# Designing a minibinder against the phosphatase KdsC

The target was the bacterial 3-deoxy-D-manno-octulosonate 8-phosphate phosphatase KdsC.

Target sequence: MRSIKHNDTSANSALRRRARKIRIVLMDVDGVLTDGKIVVCAEDGGGMADIKLFHAHDGVGLKLAKQMGLVTGVISGRRSPATAKRAIELGMDFVLQGQENKLSAYEQVLKQTGATDEQVCYIGDDLPDLPILRRVGLAVSVPNAALEVKKSAHYITDRLGGEAAVREVIEMILKAKGQWREAVGTFMIGAE

Starting minibinder: MYSKAMTNEQLLADLRTALDKVKAGKGHLNDVAFYIIALEHHGDKSPELKEYKAEYEEEKRKAQ

The predicted pose of the binder on its target:
Amino acid sequence: MRSIKHNDTSANSALRRRARKIRIVLMDVDGVLTDGKIVVCAEDGGGMADIKLFHAHDGVGLKLAKQMGLVTGVISGRRSPATAKRAIELGMDFVLQGQENKLSAYEQVLKQTGATDEQVCYIGDDLPDLPILRRVGLAVSVPNAALEVKKSAHYITDRLGGEAAVREVIEMILKAKGQWREAVGTFMIGAE
Amino acid sequence: MYSKAMTNEQLLADLRTALDKVKAGKGHLNDVAFYIIALEHHGDKSPELKEYKAEYEEEKRKAQ
């Protein structure tokens, strides 16, 4: 999977065909938007003191995705105010937290959007992501994911979770759709 | 479940429900915090949000 990016023209063509169909980009938070590290404080005041390190390039990438018409969202088993704040700031269409069963949350997104599995990209890093990864049209893993997730992916990013992996995926999708130059252009020309 | 398309009325109702669950010992403070964050981002200035935020702060205090 990792070499598809540079070495196999037919595999690259298959990957581009999958990416062109994508309407919806869903992702895990910990280990995807972040590096997966958890901060624990001995005097944690009731669970409201969660801390997450998000990469700024993912933020710009996700805003460009929205500008180009992609639906975006997160599905997380955790209940994190930091995630809520970041995802809402980025204009994400869906913020699904506290999801013990991620597949149920995924099915709700399909129902609300009318999308098919083939139109969804999911970016995951750990075992709870597998039921979704096995269904979506573009299953993506990060390099710092569990082995089982990497084996299930159509694409493994070059960038790590928490180190702009999501930005990399957005760029790939927009390039496959022929929209990357326009996306960059709207950012650079917005002052006129 | 949060969707960007939700109205302030829908978010306030969900916030009320999340607070009631916490007060009954069946909910999560971070679900309450989530709806407060969403309502503030939506620009809600209602007396209900002010009241619910005060209830939230009291429940946080009790949990410490």

All structures here were computed, and every statement about binding is a prediction from a modelled interface, not a measurement.

## The second helix and its surroundings

Round 1 combined H28Y and F34D. The binder's His28 had rested against target Arg79, and its Phe34 against target Ala84 and Val95. The variant was predicted to bind more tightly and became the reference, the design to beat. Tyr28 stayed on Arg79, while Asp34 kept Ala84, left Val95 and hydrogen-bonded to target Gln97. Binder Ala33 also reached target Pro81, and binder Met1 lost target Phe94. Removing a bulky ring may have let the helix settle, but neither replacement was tested alone.

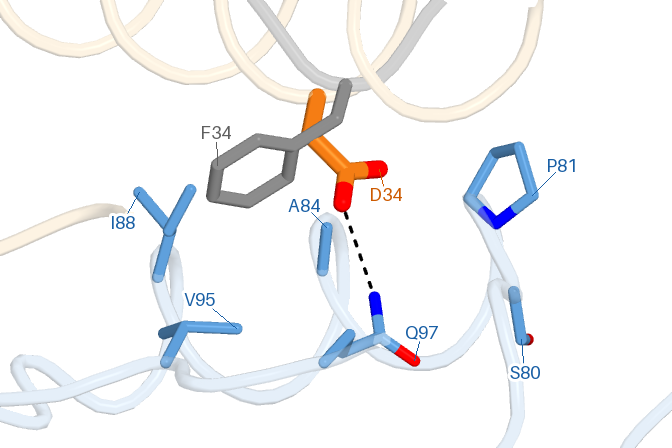
F34D near target Ala84, Val95 and Gln97, with the old side chain gray, the new one orange and target residues blue. The close-ups each come from a single predicted structure, whose polar contacts are dashed; the text goes by what most predictions agree on, which may be fewer bonds.

Round 2 tried K4R, I37M and A38E. Binder Lys4 had a backbone hydrogen bond with target Asp93, Ile37 lay on target Pro81 and Lys85, and Ala38 only grazed target Ile88. Predicted affinity decreased sharply. No reliable binding arrangement emerged, so the responsible replacement could not be identified.

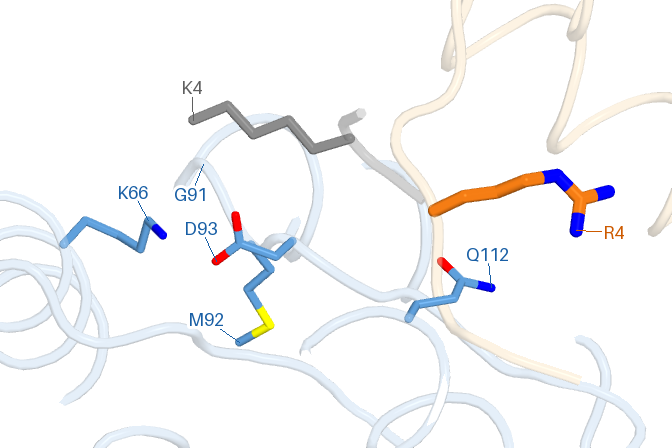
K4R overlaid on the reference pose, near target Gly91, Met92 and Asp93.

Round 3 paired A24Q, at a site with no consistent target contact, with N30D. Binder Asn30 had touched target Arg79 and Pro81 and hydrogen-bonded to the Arg79 backbone. This was a much poorer predicted binder, and the model could not place it with confidence. Losing that hydrogen bond or disturbing the binder's first helix were both possible causes.

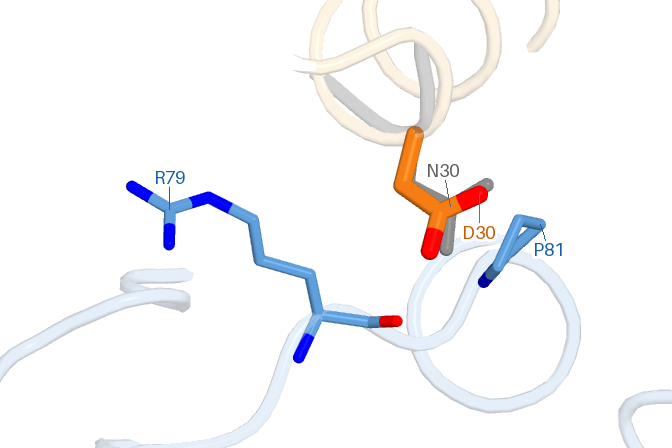
N30D overlaid on the reference pose, beside target Arg79 and Pro81.

Round 4 used N30D again, now with H42R and G43K, two sites that made no regular contact with the target. Predicted affinity increased, and all three were carried forward. Binder Asp30 touched target Arg79 and Pro81 without the hydrogen bond, while Arg42 and Lys43 stayed off the interface. The contacts did not explain the gain, though an acid near arginine is electrostatically reasonable. Since Asp30 was tolerated here, suspicion for round 3 shifted toward Gln24.

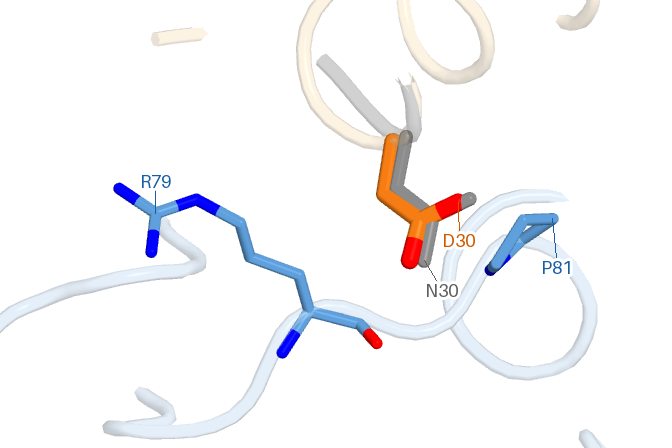
N30D next to target Arg79 and Pro81.

Round 5 made the reversion D30N, beside target Arg79 and Pro81, together with I37K. Binder Ile37 had covered target Pro81, Ala84 and Lys85. The pair was predicted to be strongly deleterious and gave no dependable complex. Asn30 had docked in earlier designs, so Lys37 was the likelier problem: it would put a charge on a largely nonpolar patch, close to another lysine.

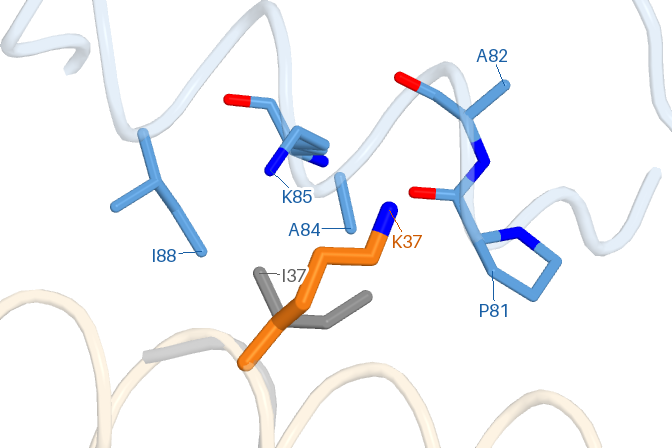
I37K overlaid on the reference pose, near target Pro81, Ala84 and Lys85.

## The N-terminal tail and the target strand

Round 6 introduced Y2W and S3A. Binder Tyr2 had contacted target Ile88 and Val95, with a backbone hydrogen bond to Val95, and Ser3 had leaned on target Phe94. The variant was predicted to bind far more weakly. Its position on the target was uncertain; either the larger ring or the missing serine hydroxyl might have unsettled the tail.

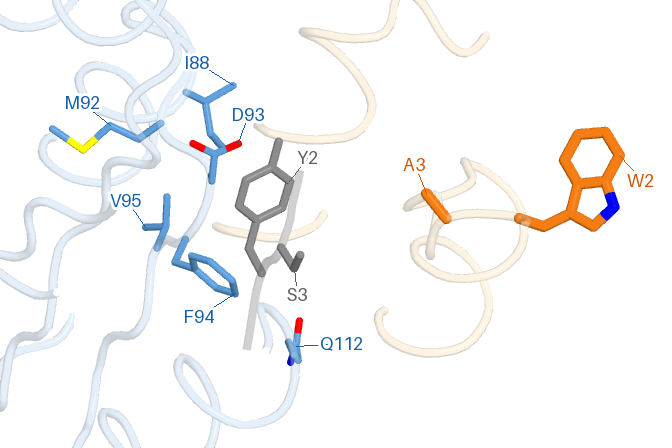
Y2W and S3A overlaid on the reference pose, by target Ile88, Phe94 and Val95.

Round 7 changed only binder Tyr2, the partner of target Ile88 and Val95, through Y2M. Predicted affinity fell steeply, and no convincing pose was found. Methionine is hydrophobic too, so the site probably depended on something more specific, such as tyrosine's shape or hydroxyl.

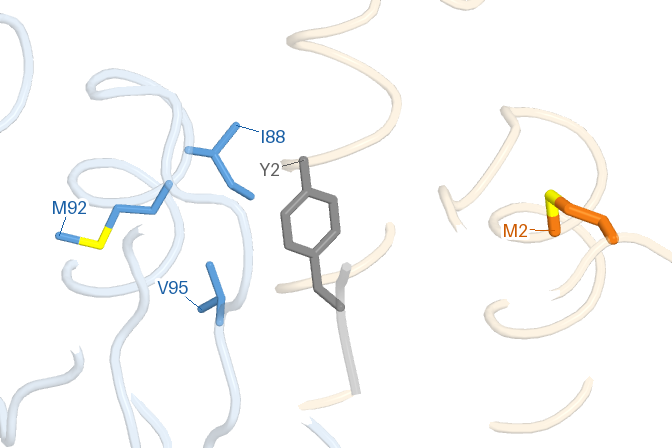
Y2M overlaid on the reference pose, near target Ile88, Met92 and Val95.

Round 8 tested M1R, where binder Met1 had lain against target Leu96. The replacement was predicted to be highly deleterious, leaving the docking unresolved. A charged guanidinium group was presumably a poor substitute for methionine against a leucine.

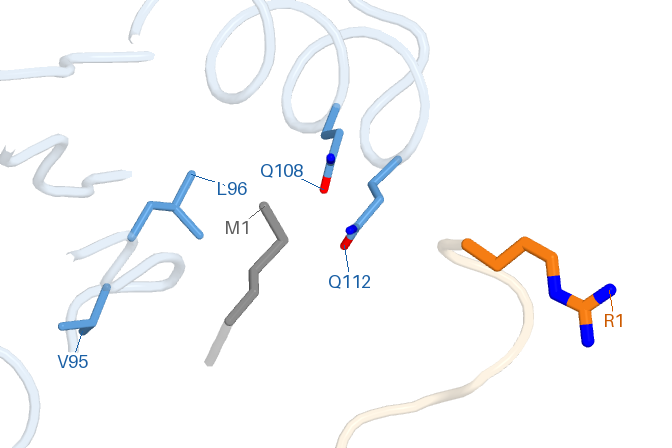
M1R overlaid on the reference pose, near target Leu96, Gln108 and Gln112.

## Position 34 and the tail together

Round 9 made the single replacement D34L. Binder Asp34 had touched target Ala84 and hydrogen-bonded to target Gln97. The result was a much better predicted binder and became the reference. Leu34 gave up the hydrogen bond but contacted both Ala84 and Val95. It likely restored the nonpolar packing of the original phenylalanine with less bulk, while avoiding the cost of partly burying an acid.

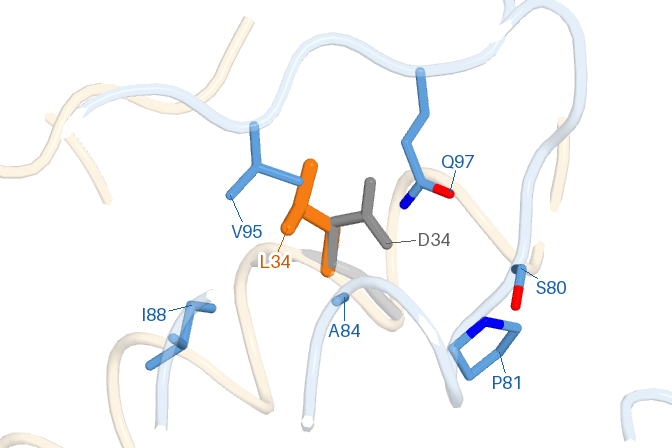
D34L among target Ala84, Val95 and Gln97.

Round 10 combined S3L and L34I. Binder Ser3 had sat on target Phe94, and Leu34 on target Ala84 and Val95. Predicted affinity decreased greatly. Ile34 touched target Ser80, Pro81 and Ala84 but missed Val95. The tail also slipped by one residue: Met1 took over the backbone bond to Val95, and Leu3 bonded to target Asp93 and occupied target Ile88. Binder Tyr2 moved to Asp93 and Phe94, and Met1 left target Leu96 and Gln108. The leucine may have competed for tyrosine's site.

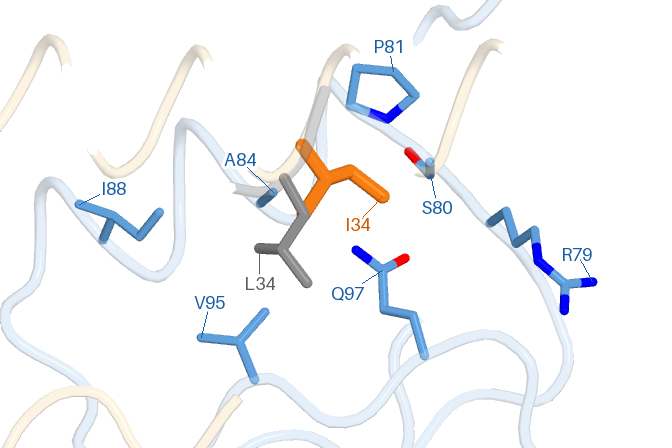
L34I near target Ser80, Pro81, Ala84 and Val95.

Round 11 brought together S3I, Y28H and L34I, altering the binder's contacts with target Phe94, Arg79 and the Ala84/Val95 pair, respectively. This design was predicted to bind much more weakly. His28 still touched Arg79, and Ile34 reached only target Ser80 and Ala84. The tail slipped as before, with Ile3 on target Ile88 and Val95, again suggesting that a large hydrophobe at position 3 could displace Tyr2.

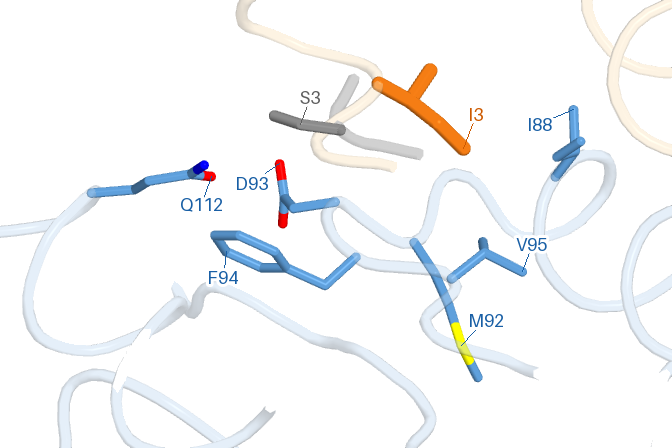
S3I near target Ile88, Asp93, Phe94 and Val95.

## Contacts with target Phe94, Val95 and Arg79

Round 12 tried Y2F and D31E. Binder Tyr2 had packed against target Ile88 and Val95, and Asp31 had formed a salt bridge with target Arg79. Although both replacements were conservative, predicted affinity dropped heavily and no trustworthy pose remained. The lost hydroxyl, the longer acid or both could have been responsible.

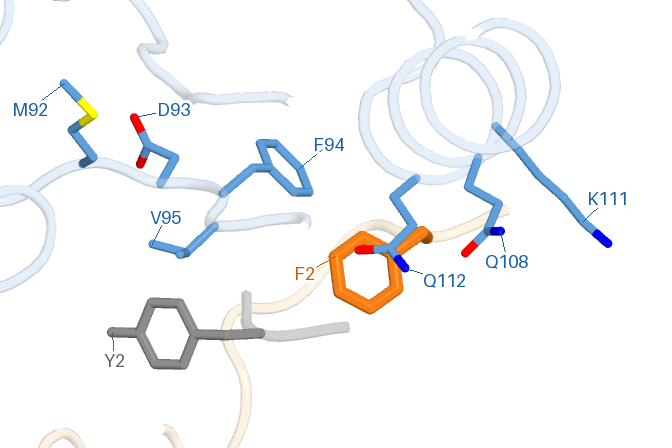
Y2F overlaid on the reference pose, near target Asp93, Phe94 and Val95.

Round 13 tested S3A alone, at the binder's contact with target Phe94. It was predicted to be severely deleterious, with no well-defined binding mode. Serine's hydroxyl or backbone preferences apparently mattered, although its contacts did not show how. This replacement might have been enough to account for round 6.

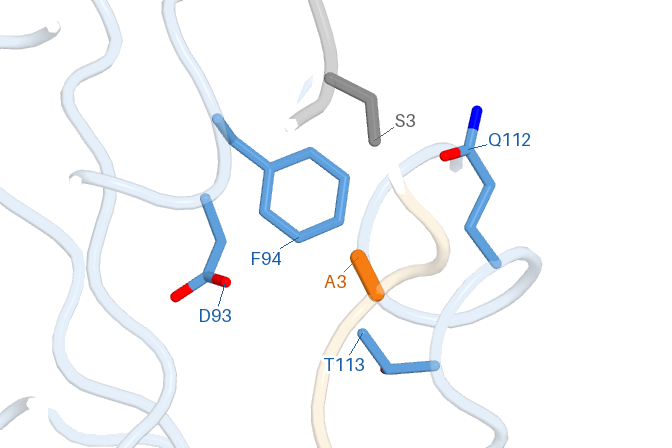
S3A overlaid on the reference pose, near target Phe94 and Gln112.

Round 14 paired Y2W with S3N, replacing the binder residues that met target Ile88, Val95 and Phe94. The variant was a far poorer predicted binder. Yet Trp2 kept tyrosine's contacts and backbone bond and added Phe94, while Asn3 stayed on Phe94 and hydrogen-bonded to target Gln112. These contacts did not explain the loss, a reminder that extra interactions need not mean a better fit.

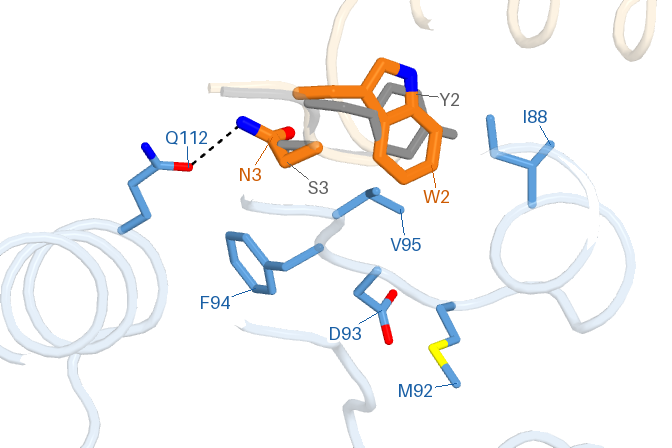
Y2W and S3N beside target Ile88, Phe94, Val95 and Gln112.

## The helix face around target Pro81

Round 15 enlarged two binder residues with A33L and I37Y. Ala33 had touched target Pro81, and Ile37 had touched target Pro81, Ala84 and Lys85. Predicted affinity decreased. Both new side chains kept the same partners, and binder Lys4 gained target Met92. The added bulk may have fitted this surface less well, but the two effects could not be separated.

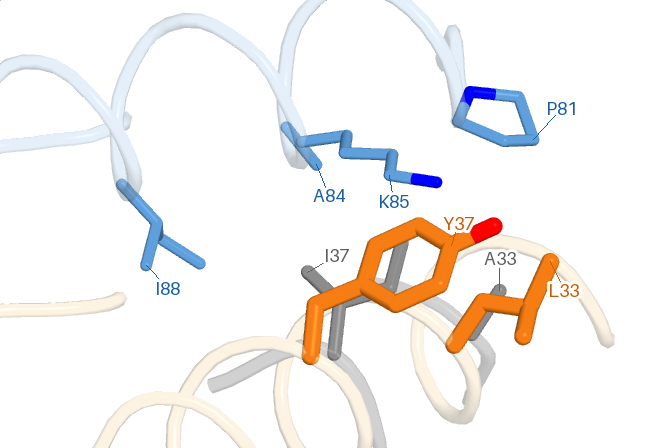
I37Y and A33L against target Pro81, Ala84 and Lys85.

Round 16 applied S3I and L34I while retaining binder Tyr28. Ser3 had contacted target Phe94, and Leu34 target Ala84 and Val95. The design was predicted to bind far more weakly, so His28 was not needed for the decline seen in round 11. Ile3 again took target Ile88 from Tyr2 as the tail shifted, and Ile34 met target Ser80, Pro81 and Ala84 without Val95. Because L34I always accompanied a replacement at position 3, its own cost remained unknown.

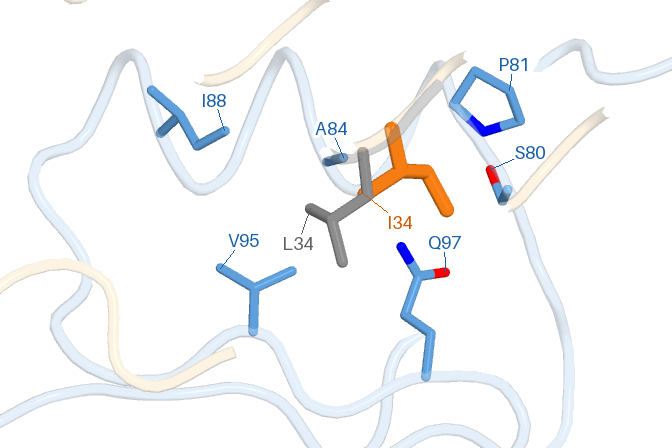
L34I beside target Ser80, Pro81, Ala84 and Val95.

Round 17 tested D30E, where binder Asp30 had touched target Arg79 and Pro81. It was predicted to be neutral, and the reference kept Asp30. Glu30 made the same contacts, suggesting room for either acid.

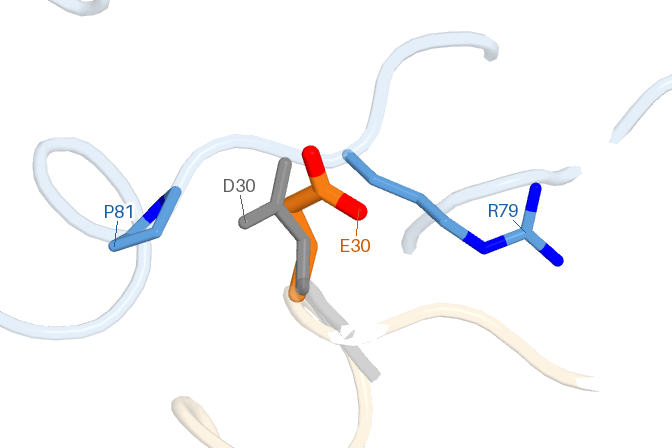
D30E alongside target Arg79 and Pro81.

## What the target wants from a binder

The best design came from round 9 and carried H28Y, N30D, F34L, H42R and G43K. It had a confidently modelled interface and was predicted to bind much more tightly than the start.

Its sequence: MYSKAMTNEQLLADLRTALDKVKAGKGYLDDVALYIIALEHRKDKSPELKEYKAEYEEEKRKAQ

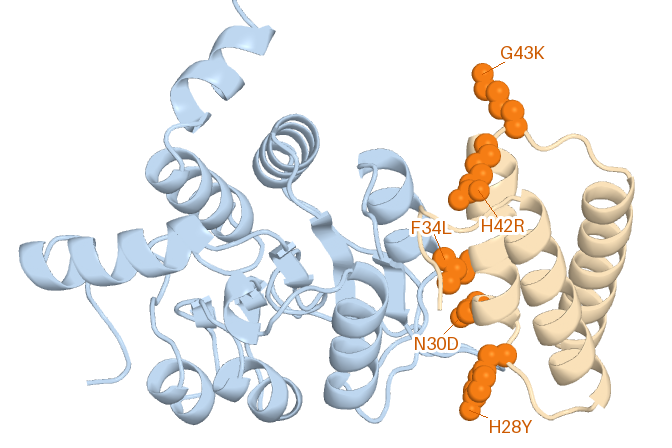
The whole complex, with the target pale blue, the binder pale orange and side chains that differ from the start as orange spheres.

The predictions favor an unchanged binder tail along the target strand: nonpolar Met1 on Leu96, Tyr2 on Ile88 and Val95, and small, polar Ser3 on Phe94. Backbone hydrogen bonds from binder Tyr2 to target Val95 and from binder Lys4 to target Asp93 set the alignment.

On the binder's second helix, they favor moderately sized hydrophobes, above all Leu34 against target Ala84 and Val95, supported by Ala33 and Ile37 around target Pro81 and His41 on target Ile88. Around target Arg79, they favor keeping binder Tyr28, the Asp31 salt bridge and either acid at position 30, though the individual benefits were not isolated.

The predictions argue against arginine at binder position 1, methionine at 2, alanine at 3 and an acid in place of Leu34. With less certainty, since these came in combinations, they also discourage large hydrophobes at position 3, lysine at 37 and extra bulk at 33 and 37.